The target was rubrerythrin, with the sequence: MSSLKGTQTEKNLLTAFSGESQARNRYTYFASAAKKEGYVQISDIFTETANQEKEHAKRLFKFLEGGEVEIAAAFPAGVIGTTLENLYAAAEGEAYEWNEMYPEFAATARKEGFDAIAAVFEAIAVAEKQHDKRYKDLAANIEAGKVFKKDTPVTWRCRNCGYLHEGAEAPDMCPACAHEKAHFEVLGENW

The starting design was a 64-residue minibinder: QKTFFPPLNPREKAHFRRTLGRSRAELARVARLGASGEMPAPEAAAEMMVIRRFIRYLLIRLAE

Here is the predicted structure of the unmutated complex.
């Protein structure tokens, strides 16, 4: 297998590693903001997504051949907005990655003879597409007033203690653990 | 505590314009699926609303 040194794929791996690493860090900042604003589920989703970006960065890092590398990159800096703003900013970044960046990097990797790396770029793009969708859906829920209220009755779960409430709107306070409405989410059974 | 995002530089505007174009295409696609019955009408309407809100965000950012 040919060395990556001096190839465009080596540069693209460094760009993607930097992008995943930067997104991972930013999403932890957005998680903190979401929790302070009273969106505990969204906070946990930002944290979960940050951990997934860390795993993407690790996979990309493991292709590198060691030694010192120099990275020059441009990414959004220094702005932590409201959770709505942060969700939209995150969605736009994810949209760029899965629509443009990773497909282009995969094509280049194949052209340079790195089919295994190309496959990894394509696989990461699948995850980024879902990140994009989820961020957009959560932003729409905030704008529509549907984070803690739905059009019809649903089952609400307290993320802190597991209490269940039936209704169109989550309770102002969990009657079991006394935690606030911020801790409620629609019950999802993903098993 | 509210903050405004800084104005987009030319490279960022190019990204946002491409994203806007794709979002408009996706909106049209979902509308066709809803009209044809390939997607249930309530599902298509909900998806379209999510896309429209994101388009509005992109337009606001591009105007700054």
């Amino acid at each position: 297998m040919s060395s990556l040194k001096g190839t465009q794929t080596e540069k693209n791996l460094l760009t993607a590693f930097s992008g995943e690493s930067q997104a991972r860090n930013r999403y932890t900042y957005f998680a903190s903001a979401a929790k302070k604003e009273g969106y505990v589920q969204i906070s946990d989703i930002f944290t979960e997504t940050a951990n997934q970006e860390k795993e993407h960065a690790k996979r990309l890092f493991k292709f590198l051949e060691g030694g010192e590398v120099e990275i020059a990159a441009a990414f959004p800096a220094g702005v932590i907005g409201t959770t709505l703003e942060n969700l939209y900013a995150a969605a736009e970044g994810e949209a760029y990655e899965w629509n443009e960046m990773y497909p282009e990097f995969a094509a280049t990797a194949r052209k340079e003879g790195f089919d295994a790396i190309a496959a990894v770029f394509e696989a990461i793009a699948v995850a980024e597409k879902q990140h994009d969708k989820r961020y957009k859906d959560l932003a729409a829920n905030i704008e529509a007033g549907k984070v803690f209220k739905k059009d019809t009755p649903v089952t609400w779960r307290c993320r802190n203690c597991g209490y269940l409430h039936e209704g169109a709107e989550a309770p102002d306070m969990c009657p079991a653990c006394a935690h606030e409405k911020a801790h409620f989410e629609v019950l999802g059974e993903n098993w | 505590q509210k903050t405004f995002f800084p104005p987009l530089n030319p490279r960022e505007k190019a990204h946002f314009r491409r994203t806007l174009g794709r979002s408009r295409a996706e909106l049209a696609r979902v509308a066709r699926l809803g009209a044809s019955g390939e997607m249930p009408a309530p599902e298509a309407a909900a998806e379209m609303m999510v896309i429209r809100r994101f388009i509005r965000y992109l337009l606001i950012r591009l105007a700054e």

All structures and binding effects described here were computed rather than measured, and they may be mistaken.

The first mutant, F4N, was predicted to bind more tightly than the starting design. In the binder's N-terminal loop, F4 had only grazed target V79, whereas N4 lay against target E85 and hydrogen-bonded to it, partly through the backbone. A polar residue probably suited this position better than an aromatic ring with little to bury itself against. This mutant became the incumbent, the best design so far and the basis for the next substitution.

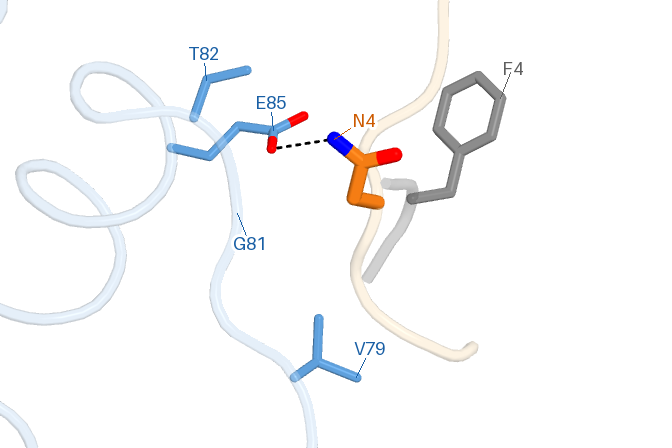
F4N near target V79, G81, T82 and E85, with the old side chain in gray, the new one in orange and target residues in blue. The close-ups each come from a single predicted structure, whose polar contacts are dashed; some don't hold up in repeat predictions, and the text doesn't count them.

H15R, in the binder's first helix, also came out ahead in the prediction. Both side chains rested against target Y96, but arginine replaced histidine's hydrogen bond to target E92 with a salt bridge. Binder T19 lost its own hydrogen bond to E92, a cost that the new charge pairing apparently outweighed. H15R was carried forward with F4N.

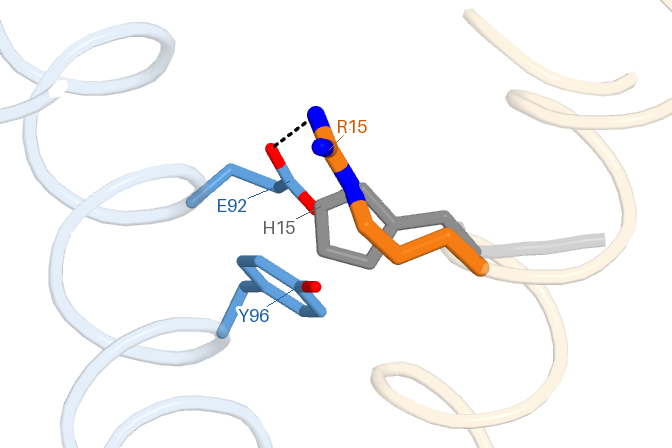
H15R beside target E92 and Y96.

N4K left predicted binding essentially unchanged. Lysine gave up the hydrogen bonds to target E85 and made only glancing contact with that residue and target V79. Those bonds therefore seemed dispensable, and the earlier gain may have owed more to exchanging phenylalanine for something polar. The incumbent kept N4.

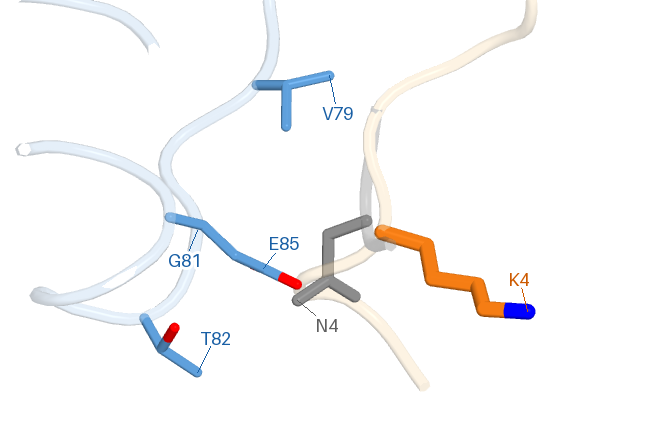
N4K with target V79, G81, T82 and E85.

F16R, in the first helix, came out level with the incumbent in the prediction. Arginine preserved phenylalanine's contact with target E92 and added a salt bridge to it, while binder T19 regained its hydrogen bond there. With binder R15 already paired to this glutamate, another positive charge perhaps had little to offer. F16 was retained.

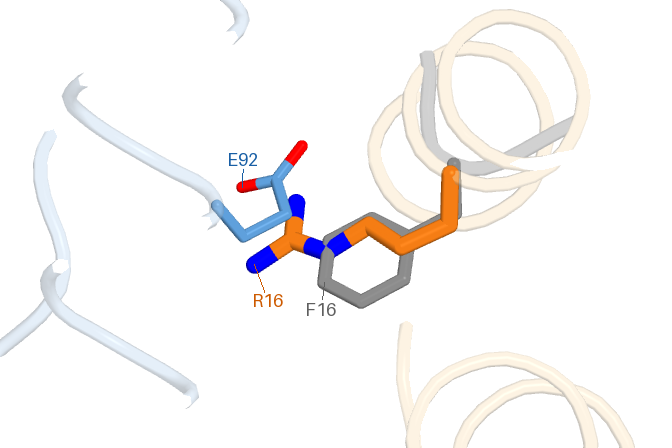
F16R next to target E92.

Y57L, in the second helix, was predicted to bind far more weakly. Leucine still touched target Y88, as tyrosine had, but binder F54 lost its contact with target A91. The size of the drop suggested that a smaller aliphatic side chain could not replace the broad tyrosine ring against Y88, and the substitution was discarded.

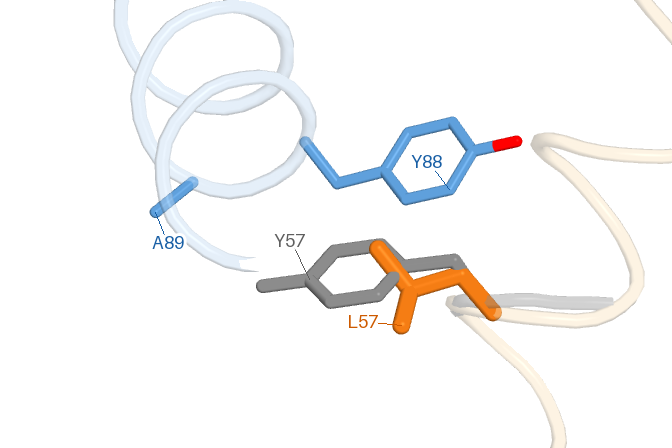
Y57L alongside target Y88 and A89.

With N4T, the prediction showed no appreciable change. Threonine reproduced asparagine's hydrogen bonding to target E85, including that through the backbone, although it no longer nestled against the residue. This was consistent with a loop position that accepted various polar side chains. The incumbent stood.

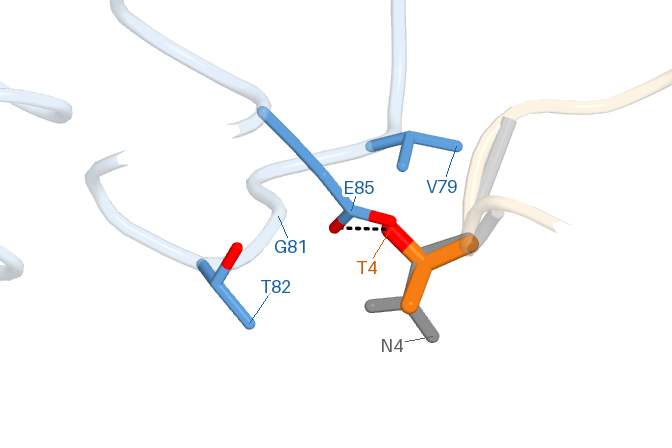
N4T shown with target V79, G81, T82 and E85.

R22N, in the first helix, was predicted to bind about as well as the incumbent. R22 had lain across target N99 and E100 and formed a salt bridge with the latter. Asparagine kept only the N99 contact, while the hydrogen bond from binder T19 to target E92 returned. These interactions may have been enough to cover the loss of the salt bridge, but the substitution was not adopted.

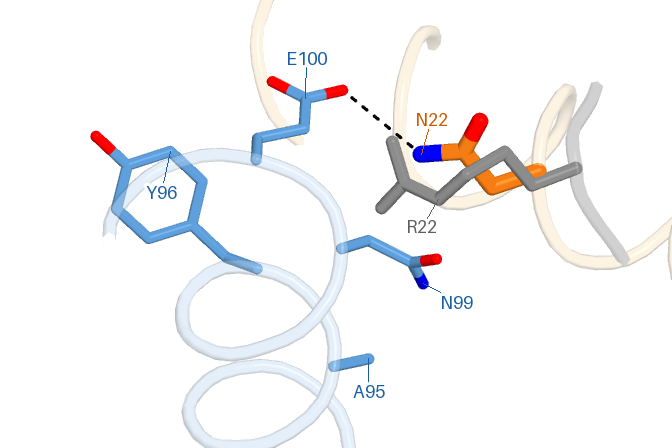
R22N among target A95, Y96, N99 and E100.

R56L made no real difference to predicted binding. In this design R56, on the second helix, only brushed target E143, and leucine found no lasting contact with the target. Little seemed to have been at stake, and R56 remained.

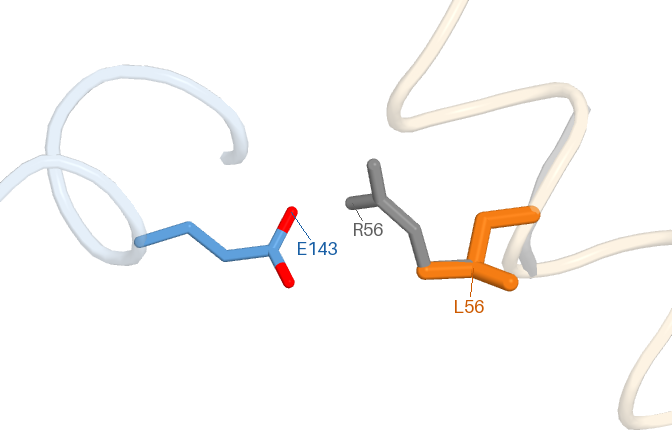
R56L and target E143.

L58K, also in the second helix, fell behind in the prediction. Leucine had scarcely reached target E92, whereas lysine formed a salt bridge with it, and binder R15 lost its own. Binder T19 gained a hydrogen bond to E92 and contact with target Y96, and binder F54 reached target A95, yet these additions did not compensate. Lysine may have displaced a better partner for the glutamate, so the mutant illustrated how a new salt bridge could carry a cost. L58 stayed.

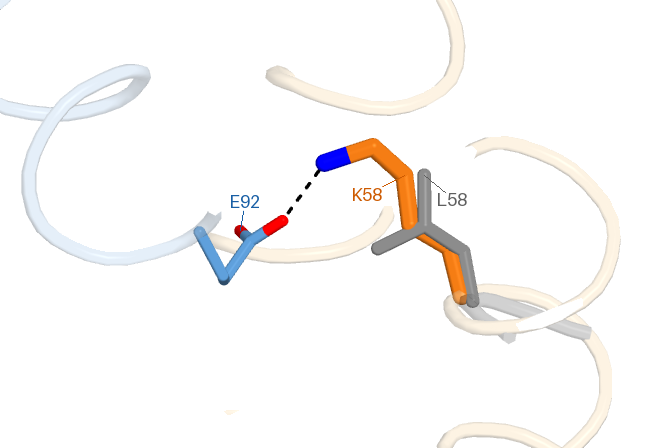
L58K close to target E92.

The R53F mutant was predicted to bind more tightly. From the second helix, arginine had contacted target A140, E143 and A144 and formed a salt bridge with E143. Phenylalanine kept only the contacts with A140 and E143, so no new partner explained the gain. A flat, hydrophobic ring plausibly covered this alanine-rich stretch of helix better than a flexible, charged chain. R53F joined the incumbent.

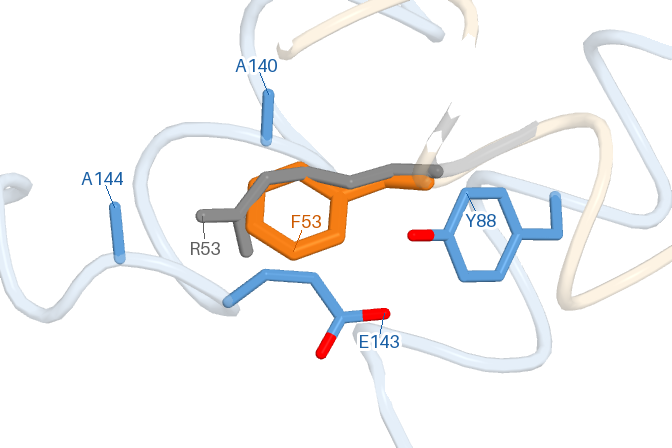
R53F with target Y88, A140, E143 and A144.

R22F came out far behind in the prediction. Arginine's contacts with target N99 and E100 disappeared, salt bridge included, and phenylalanine established nothing stable in their place. The binder also shifted on the target, and binder T3 lost contact with target E85. A bulky nonpolar ring appeared to be ill suited to this polar patch, and R22 was kept.

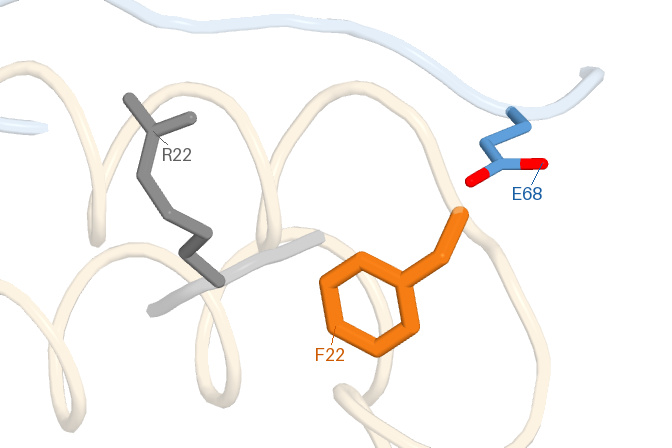
R22F with target E68, the old binder overlaid on the new pose.

Weaker binding was predicted for F53V. Valine met the same target residues as phenylalanine, A140 and E143, so the difference presumably lay in how well it covered them. Its short, β-branched side chain offered less surface and was also less suited to a helix. The incumbent retained F53.

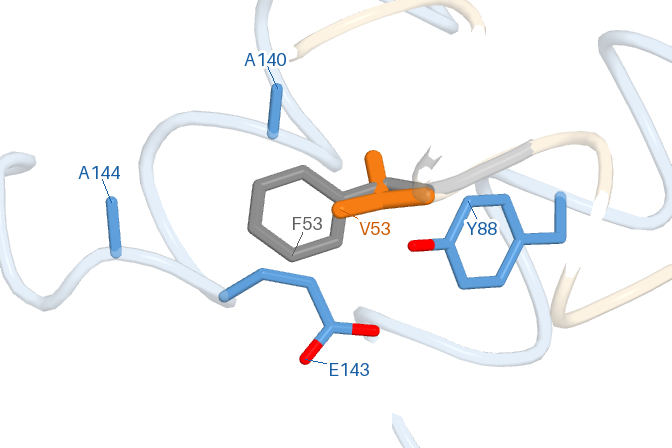
F53V beside target Y88, A140, E143 and A144.

Y57I was likewise predicted to bind more weakly and was set aside. Isoleucine maintained contact with target Y88, as leucine had, but neither aliphatic residue matched tyrosine. Together they suggested that the aromatic ring, or possibly its hydroxyl group, supplied something beyond simple hydrophobic contact.

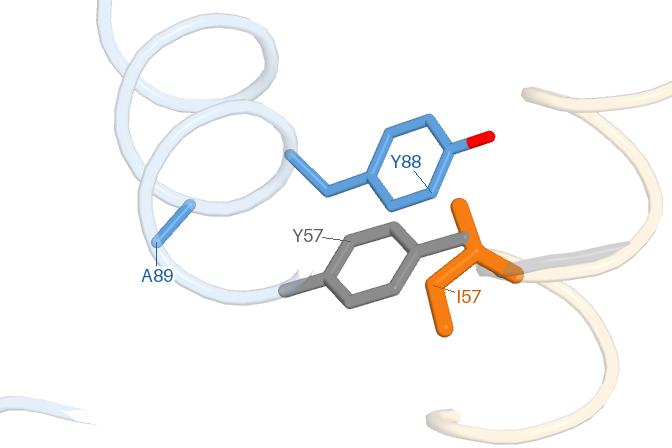
Y57I near target Y88 and A89.

R15N trailed the incumbent in the prediction. Asparagine still leaned on target Y96, but the salt bridge to target E92 gave way to a hydrogen bond, and binder T19 again bonded to E92. This resembled the arrangement with histidine and supported the inference that arginine's charge mattered here. R15 was preserved.

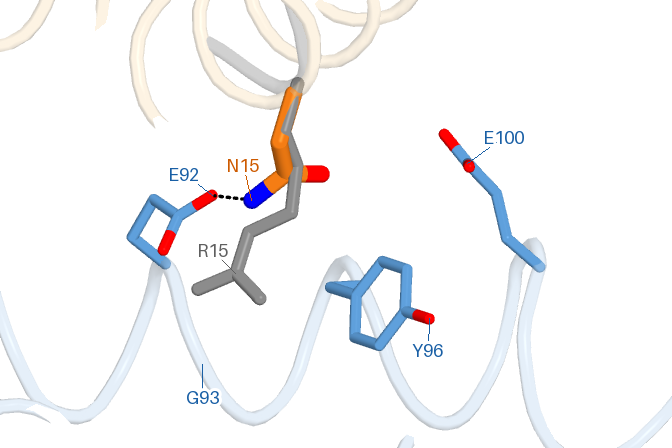
R15N among target E92, G93, Y96 and E100.

For F53Y, predicted binding was about the same. Tyrosine sat against target A140 and E143 just as phenylalanine had, which suggested that the ring was the useful feature and the hydroxyl was merely tolerated. F53 stayed in place.

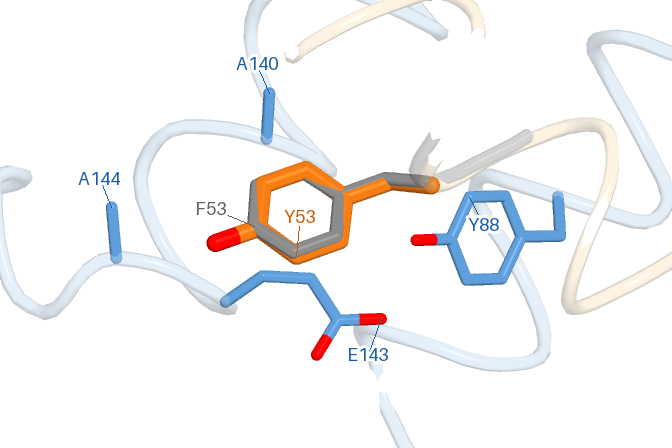
F53Y shown with target Y88, A140, E143 and A144.

R22T came out behind in the prediction and was not carried forward. Threonine lost arginine's contact and salt bridge with target E100 and only skimmed target N99. Since asparagine had held on to N99 without penalty, albeit in an earlier incumbent, a polar side chain able to reach that residue may have mattered more than charge.

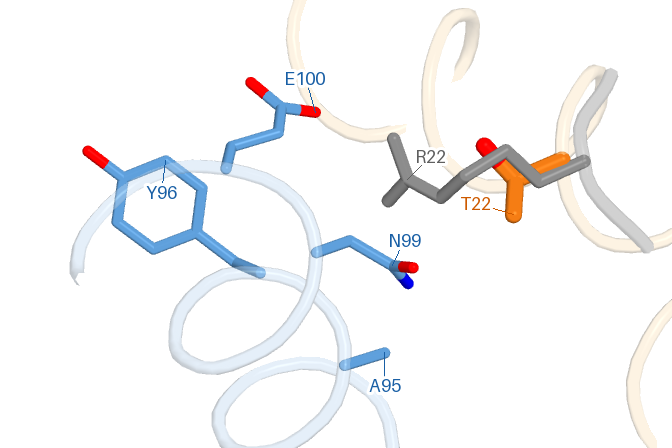
R22T alongside target A95, Y96, N99 and E100.

The best design overall was F4N+H15R+R53F, which came out far ahead of the starting design in the prediction and had a confidently modelled interface. Its sequence was: QKTNFPPLNPREKARFRRTLGRSRAELARVARLGASGEMPAPEAAAEMMVIRFFIRYLLIRLAE

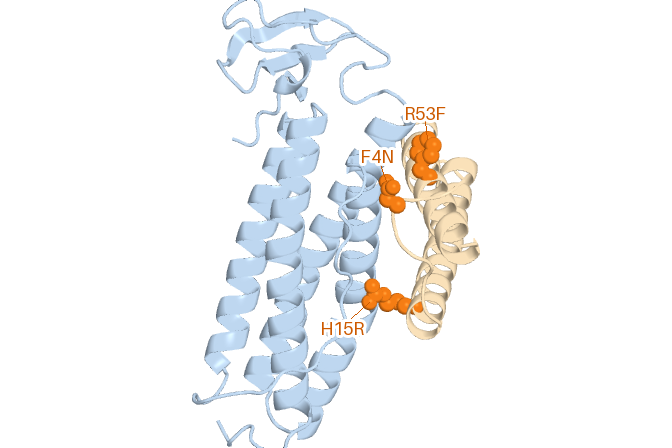
The final complex, with the target in pale blue, the binder in pale orange and the side chains that differ from the start as orange spheres.

Taken together, the predictions favored a binder that met the target's glutamates with arginines from its first helix and covered the neighboring surface with aromatic rings from its second. In the first helix, position 15 did best as arginine, paired with target E92 and resting on Y96. Position 22 accepted arginine or asparagine, both of which reached target N99. In the second helix, tyrosine was preferred at position 57 against target Y88, and phenylalanine or tyrosine at position 53 over target A140 and E143. Loop position 4, near target E85, accepted each polar residue tried.

Other binder residues contributed to the modelled interface without being varied: F5 against target V79, E85 and A89; R18 paired with target E100; V50 against target K136 and A140; and F54 among target Y88, A91, E92 and K136. Binder R56 formed a salt bridge with target E143 in the final design, but its value was not tested once F53 was present.

The predictions disfavored leucine or isoleucine at binder position 57, valine at 53, histidine or asparagine at 15, threonine at 22, phenylalanine at 4 or 22, and a lysine at 58 that appeared to compete for target E92. Additional salt bridges brought no automatic benefit, and the largest predicted losses came from exchanging Y57 for leucine and R22 for phenylalanine.